Fitting a minibinder to a DJ-1/PfpI family protein

How can a small protein cover a surface of methionines and aromatic rings while also accommodating the charges and backbone groups scattered among them? Greasy side chains need close neighbors of the right shape, and polar groups need partners to make up for the water they lose. That was the problem posed by this site on a DJ-1/PfpI family protein from Bradyrhizobium.

The target sequence, possibly one domain of the protein: MKIGIPVYDGVDMLDVAGPFEMFDWAGFDVEIVAAKPGMKRFRNRGFPFEVAKSFAECAQYDAVWIPGGDRAALTEIINDPHRTYFHFLTKQAPGAKYMCSVCEGAMLFASSGLLDGYFATTHWPSWSASRRSFRR

The starting minibinder, 86 residues long: NNKVETIPLLEGEGAPSLKILTSDDGPPIVFLEFGDGSRYEFSDEVEDLLLDLLDKARNSDDIDERFEAAVQAIAITAAATEAALN

Predicted structure:
């Protein structure tokens, strides 16, 4: 099972590092991806980190983990005229068994238009419902 | 015959980790440990649940049970981390 964590500049460190380390410990193939490769910073002027793999270079994931982050970061993604983050989510969703969101990541998931028929939670450490039960 | 496994949850000074201690002589235990050596201990019910989830996440023959158990384990550890860091 392959798991993708689509990150962005201003993403929450716990929403990324916690799941990454837990999935890796459990023996899953987990990776971090971003719209553009390069340096990002965690929320609240956090530590810099580098992302090597872009949305354009990634394969189909079995699960997508949508992290939360800074309000400014969420606003920039939601208002992006190219819709780059949302195109990634829409492209992955048909082939993904699980679409998960954490904290403010639920706003990104909701803004993608993919939540029809799901209840999502927005409180940490909550996550959105899987679409597994609705696949055909 | 004692084994310690560590799952880092954050980076940086004082960062918490999930510690799993196993022994041939008794049941495993799980707790959060911070960089200063302080510990957050779960209630007995939550510890039992978390240990079961961690075992399923690694060892279940059902890949969906493994994934779903890992997700629940992430949620529990994140809630405990937030509570401890306030």
């Amino acid at each position: 099972m392959k798991i993708g964590i689509p990150v962005y500049d201003g993403v929450d460190m716990l929403d990324v590092a916690g799941p990454f380390e837990m999935f890796d410990w459990a023996g899953f193939d987990v990776e971090i991806v971003a719209a553009k490769p390069g340096m990002k910073r965690f929320r609240n002027r956090g530590f810099p980190f580098e992302v090597a793999k872009s949305f354009a270079e990634c394969a189909q994931y079995d699960a997508v983990w949508i992290p939360g982050g800074d309000r400014a970061a969420l606003t920039e993604i939601i208002n992006d005229p190219h819709r780059t983050y949302f195109h990634f989510l829409t492209k992955q969703a048909p082939g993904a068994k699980y679409m998960c969101s954490v904290c403010e990541g639920a706003m990104l998931f909701a803004s993608s238009g993919l939540l029809d028929g799901y209840f999502a939670t927005t409180h940490w450490p909550s996550w959105s419902a899987s679409r597994r039960s609705f696949r055909r | 015959n004692n084994k310690v496994e560590t799952i880092p949850l954050l980076e940086g000074e004082g960062a918490p980790s999930l510690k799993i201690l196993t022994s041939d002589d008794g049941p495993p235990i799980v707790f959060l440990e911070f960089g200063d050596g302080s510990r957050y201990e779960f209630s007995d019910e939550v510890e039992d649940l978390l240990l079961d989830l961690l075992d399923k996440a690694r060892n279940s023959d059902d890949i969906d049970e493994r994934f779903e158990a890992a997700v629940q384990a992430i949620a529990i550890t994140a809630a405990a981390t937030e509570a401890a860091l306030n």

All structures and binding effects here were computed, and only experiments could confirm them. Each trial made swaps in the binder and was compared with the working design, the best one up to that point.

Trial 1. Aspartate in place of Glu5 and lysine in place of Arg58 left predicted binding about the same. On the binder's first strand, the shorter Asp5 lost a hydrogen bond to the target's Trp25. Lys58, on the first helix, kept arginine's bond to the Trp25 backbone but let go of Ala26. The starting design stayed.

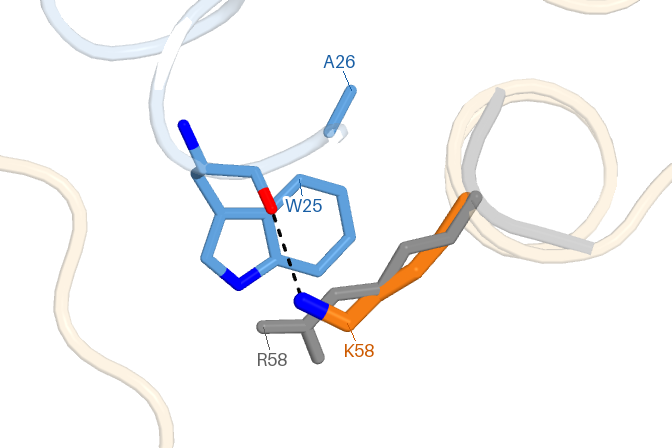
Lysine in place of Arg58 near target Trp25 and Ala26, with the old side chain gray, the new one orange and target residues blue. The close-ups each come from a single predicted structure, whose polar contacts are dashed; a bond that most other predictions lack is treated as absent in the text.

Trial 2. Isoleucine in place of Arg66, leucine in place of Ala78 and tryptophan in place of Glu82, all on the second helix, were predicted to impair binding. Leu78 reached the target's Leu14, which Trp82 only grazed. Ile66 could not reproduce arginine's hydrogen bond to the target's Ala26 backbone, and the binder's hold around Trp25 loosened, perhaps outweighing the gain.

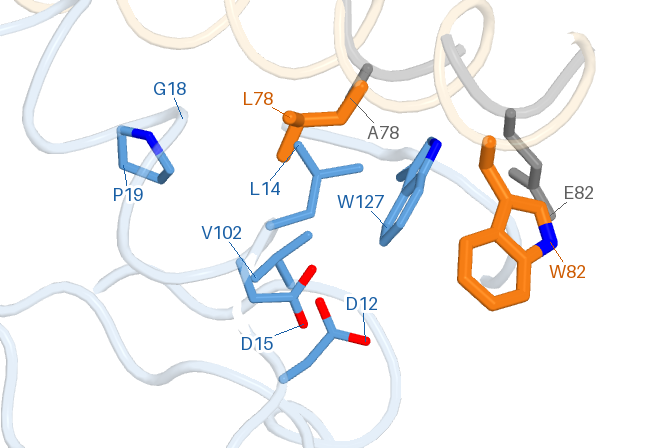
Leucine in place of Ala78 and tryptophan in place of Glu82, with target residues including Leu14, Pro19 and Trp127.

Trial 3. With leucine in place of Arg66 and histidine in place of Phe67, predicted binding was severely impaired. No reliable bound arrangement emerged, so the new contacts were unknown. Phe67 had occupied a hydrophobic pocket including the target's Ile3, Phe23, Phe28 and Tyr98, probably a poor home for a polar ring.

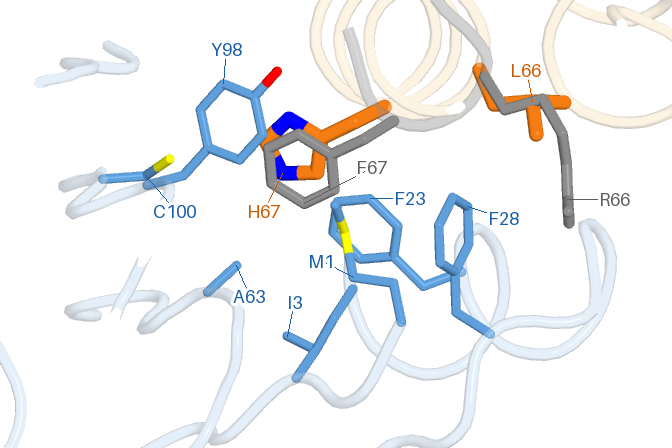
Histidine in place of Phe67 and leucine in place of Arg66, with target residues including Phe23, Phe28 and Tyr98.

Trial 4. Serine in place of Glu11 and asparagine in place of Arg66 were predicted to impair binding. In the binder's loop, Ser11 removed a negative charge near the target's Glu21 but gave up most of the contact with Met13. Asn66 still touched the target's Phe28, without bonding to Ala26. Either loss could have mattered.

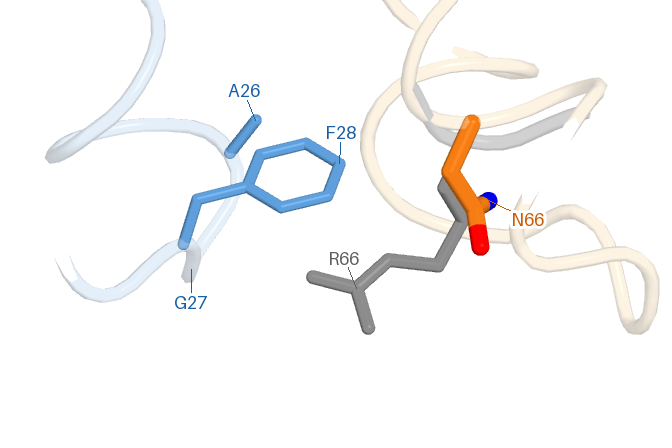
Asparagine in place of Arg66, with target Ala26, Gly27 and Phe28.

Trial 5. Leucine in place of both Phe67 and Ala73 impaired predicted binding. Leu67 remained against the target's Met1, Phe23 and Tyr98 but no longer reached Ile3, Phe28, Ala63 or Cys100, suggesting that it underfilled the pocket. Leu73 met the target's Met22, as alanine had, while the binder's Leu54 lost that contact.

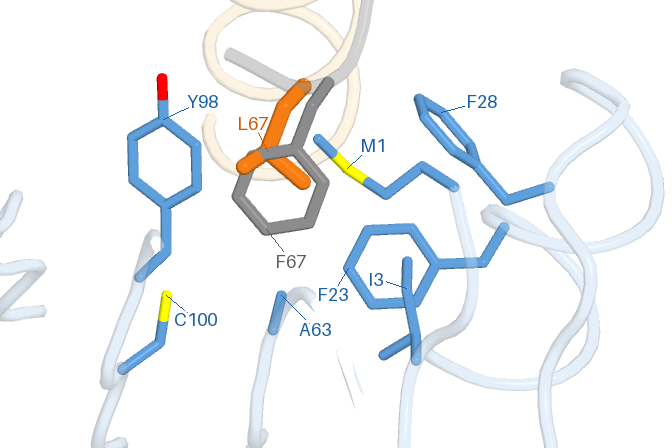
Leucine in place of Phe67, with target residues including Ile3, Phe23, Phe28 and Tyr98.

Trial 6. Arginine in place of Glu11 and valine in place of Ala79 made little difference to predicted binding, and neither was kept. Arg11 reversed the charge near the target's Glu21 but formed no salt bridge and only brushed Met13 and Phe47. Val79 found no lasting partner.

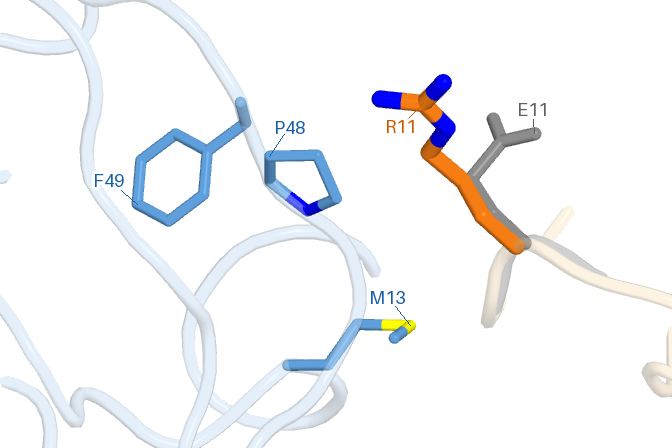
Arginine in place of Glu11, with target Met13, Pro48 and Phe49.

Trial 7. Alanine in place of Leu54 and tyrosine in place of Ala70 were predicted to impair binding greatly. The complex could not be modelled with confidence. Leu54 had covered the target's Met22 and Trp25, and Ala70 had sat against Phe23, so the swaps may have opened a gap at one spot and crowded another.

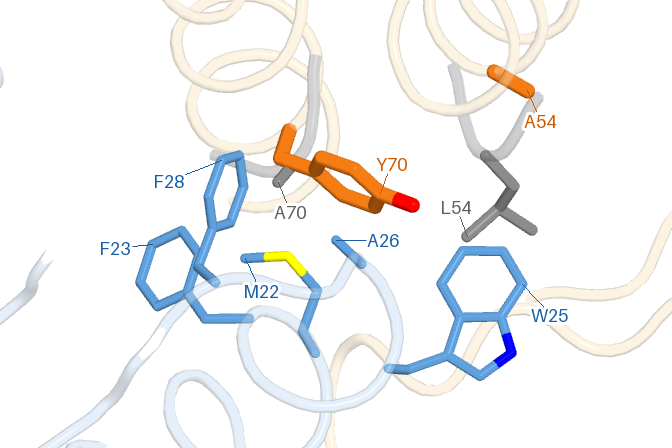
Tyrosine in place of Ala70 and alanine in place of Leu54, with target residues including Met22, Phe23 and Trp25.

Trial 8. Alanine in place of Ile7, together with leucine in place of Arg66, sharply impaired predicted binding. Ile7 had stretched from the first strand across the target's Glu21, Met22 and Trp25, whereas alanine scarcely reached Glu21. Leu66 lacked the hydrogen bond to Ala26, so two neighboring supports went at once.

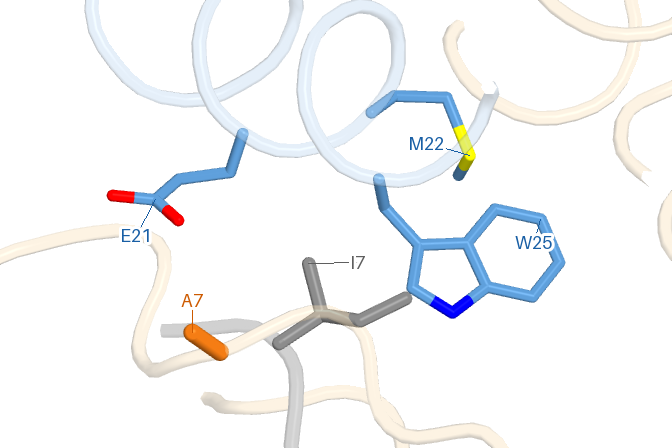
Alanine in place of Ile7, with target Glu21, Met22 and Trp25.

Trial 9. Lysine in place of Arg58 and asparagine in place of Ala75 were predicted to improve binding. The contacts did not readily explain why. Lys58 rested on the target's Trp25 without arginine's hydrogen bond, and Asn75 lay only loosely beside Trp65 and Trp127. The binder's Glu11 no longer sat close to the target's Glu21, possibly easing repulsion. Both swaps entered the working design.

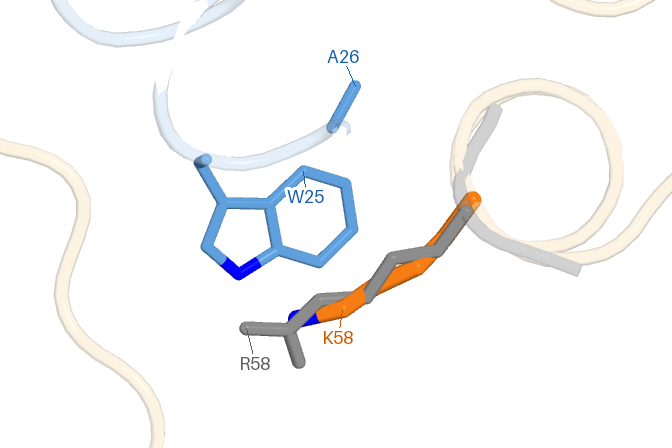
Lysine in place of Arg58, with target Trp25 and Ala26.

Trial 10. Tyrosine in place of Leu54 and valine in place of Ala57 were predicted to impair binding badly. On the first helix, Val57 gained contact with the target's Trp25 and Ala26, but Tyr54 kept only Trp25 and lost Met22. The binder's Glu11 also returned toward Glu21. As with the earlier alanine, leaving Met22 less covered may have hurt.

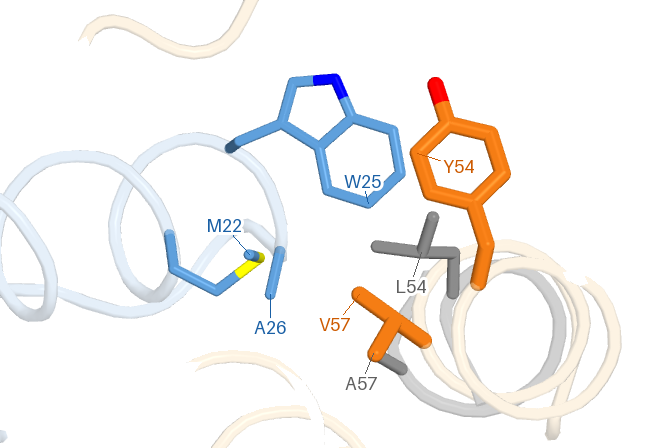
Tyrosine in place of Leu54 and valine in place of Ala57, with target Met22, Trp25 and Ala26.

Trial 11. Tryptophan in place of Leu9 and leucine in place of Ala79 impaired predicted binding. In the loop, Trp9 kept the backbone hydrogen bond to the target's Gly18 and added contact with Leu14 and Met22, while Leu79 found nothing to hold. The big ring seemed to disturb its neighbors: binder Ile7 left Glu21 and Met22, and binder Ile20 left Trp25.

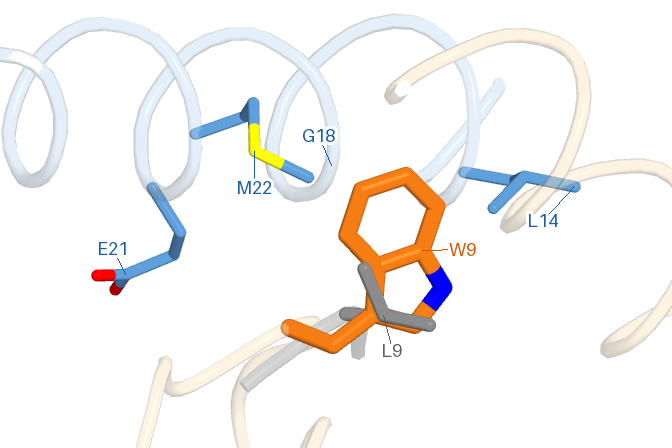
Tryptophan in place of Leu9, with target Leu14, Gly18, Glu21 and Met22.

Trial 12. Arginine in place of Glu5 and valine in place of Ala70 brought a large predicted impairment in binding. Arg5 lost the hydrogen bond to the target's Trp25. Val70 reached Met22 as well as Phe23, but the binder's Leu54 and Ala73 came away from Met22. Since Asp5 had lost the same bond at little cost, crowding at position 70 was a plausible cause.

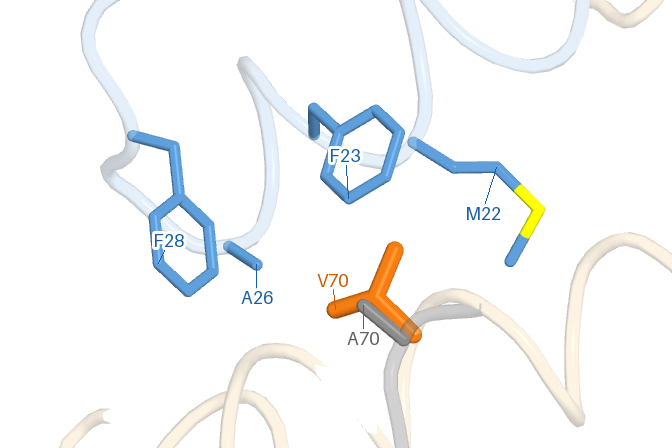
Valine in place of Ala70, with target Met22, Phe23, Ala26 and Phe28.

Trial 13. Isoleucine in place of Pro8 and tyrosine in place of Glu68 were predicted to impair binding. Ile8 lost most of proline's contact with the target's Glu21. Glu68 had accepted a hydrogen bond from the target's Tyr98, an exposed polar group well suited to a carboxylate, whereas Tyr68 made no stable contact.

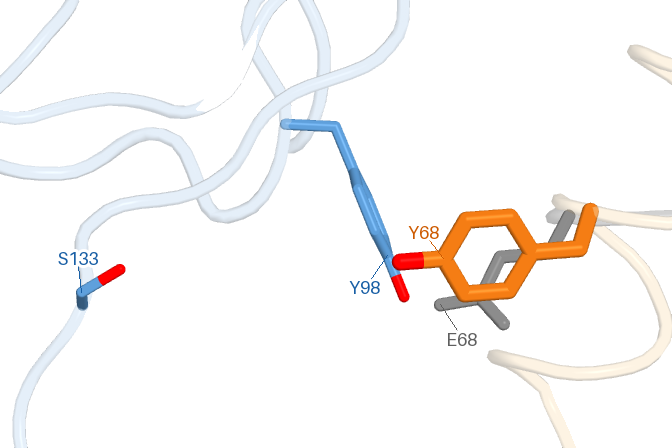
Tyrosine in place of Glu68, with target Tyr98 and Ser133.

Trial 14. Valine in place of Ile7, phenylalanine in place of Glu11 and leucine in place of Ile74 improved predicted binding. Val7 preserved isoleucine's contacts. Phe11 settled against the target's Met13, Ala17 and Phe42, a nonpolar patch that plausibly suited a ring better than a charge. Leu74 traded the target's Phe23 for Gly18, keeping Pro19, Met22 and Trp65. The gain came despite losing binder Leu9's backbone hydrogen bond, and could not be assigned to one swap. All three joined the working design.

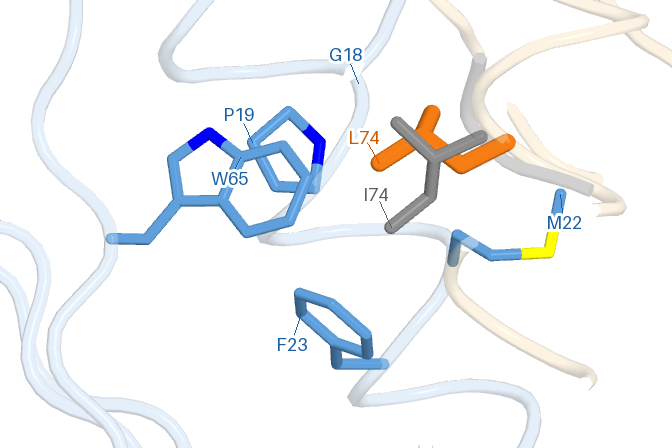
Leucine in place of Ile74, with target Gly18, Pro19, Met22, Phe23 and Trp65.

Trial 15. Leucine in place of Val71 and aspartate in place of Glu82 had no clear effect on predicted binding. Leu71 met the same target rings as valine: Phe23, Trp65 and Trp127. Asp82 touched Leu14 and gave up the salt bridge that Glu82 had by then formed with the target's Arg131. The working design stood.

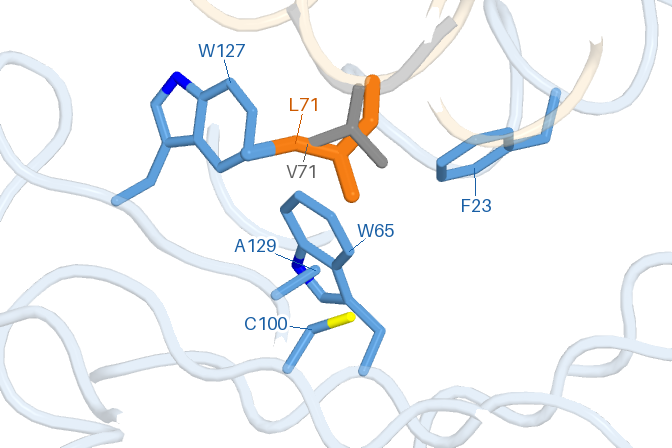
Leucine in place of Val71, with target residues including Phe23, Trp65 and Trp127.

Trial 16. Leucine in place of Phe11, asparagine in place of Arg66 and methionine in place of Glu82 were predicted to leave binding roughly unchanged. Leu11 covered the same target patch plus Phe47, and Met82 exchanged the salt bridge for contact with Leu14 and Trp124. Asn66 again lacked the Ala26 bond, but the binder shifted and regained Leu9's backbone bond to Gly18, which may have compensated. These swaps were set aside.

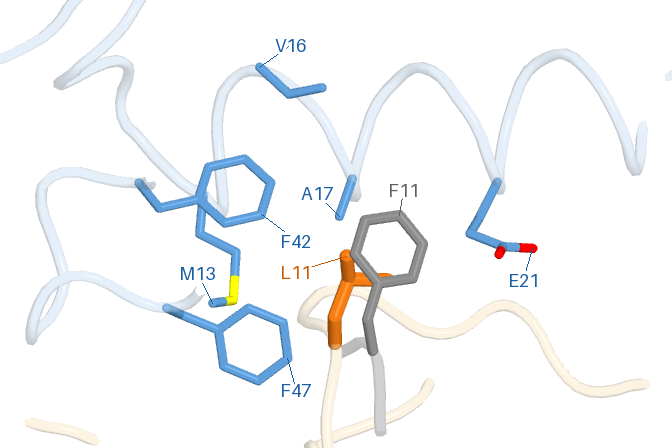
Leucine in place of Phe11, with target residues including Met13, Ala17, Phe42 and Phe47.

Trial 17. Methionine in place of Leu10 and alanine in place of Ile63 barely moved predicted binding. Met10 kept the target's Met13 but lost Leu14, and Ala63 mostly withdrew from Met1 and Phe28. Those contacts appeared dispensable, though nothing was gained, and neither swap was adopted.

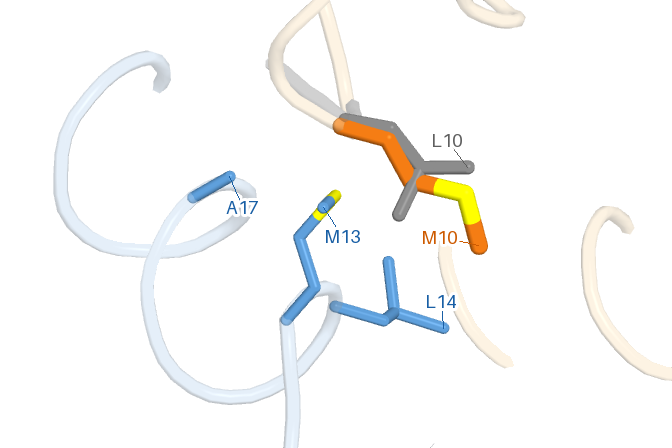
Methionine in place of Leu10, with target Met13, Leu14 and Ala17.

The best design overall came from trial 14 and differed from the start at Val7, Phe11, Lys58, Leu74 and Asn75. It was predicted to bind better, with a confidently modelled interface in which Asn75 now hydrogen-bonded to the backbone of the target's Ser128 and Ala129.

The final sequence: NNKVETVPLLFGEGAPSLKILTSDDGPPIVFLEFGDGSRYEFSDEVEDLLLDLLDKAKNSDDIDERFEAAVQALNITAAATEAALN

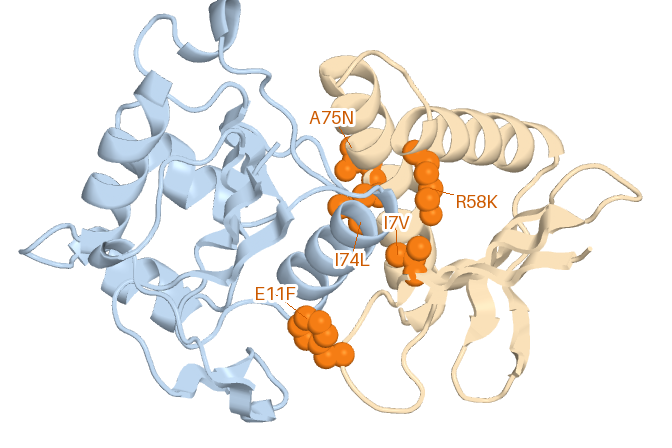
The whole final complex, with the target pale blue, the binder pale orange and side chains that differ from the start as orange spheres.

What did this target want? With swaps always made in groups, the lessons remained inferences. The predictions favored a closely fitted hydrophobic core on the binder's second helix: phenylalanine at 67 in the pocket by the target's Phe23 and Phe28, a small alanine at 70, and medium aliphatic side chains at 71 and 74. They also favored leucine at 54 and valine or isoleucine at 7 over the target's Met22 and Trp25, and phenylalanine or leucine at 11 by Met13 and Phe42.

Around that core, the favored binder had Lys58, Asn75, Glu68 to meet the target's Tyr98, and Arg66 to reach the Ala26 backbone, although one shifted design managed without that arginine. The predictions argued against shrinking positions 7, 54 or 67, enlarging 70, or forcing big rings into 9 or 54, where new bulk came with lost contacts on the target's Met22.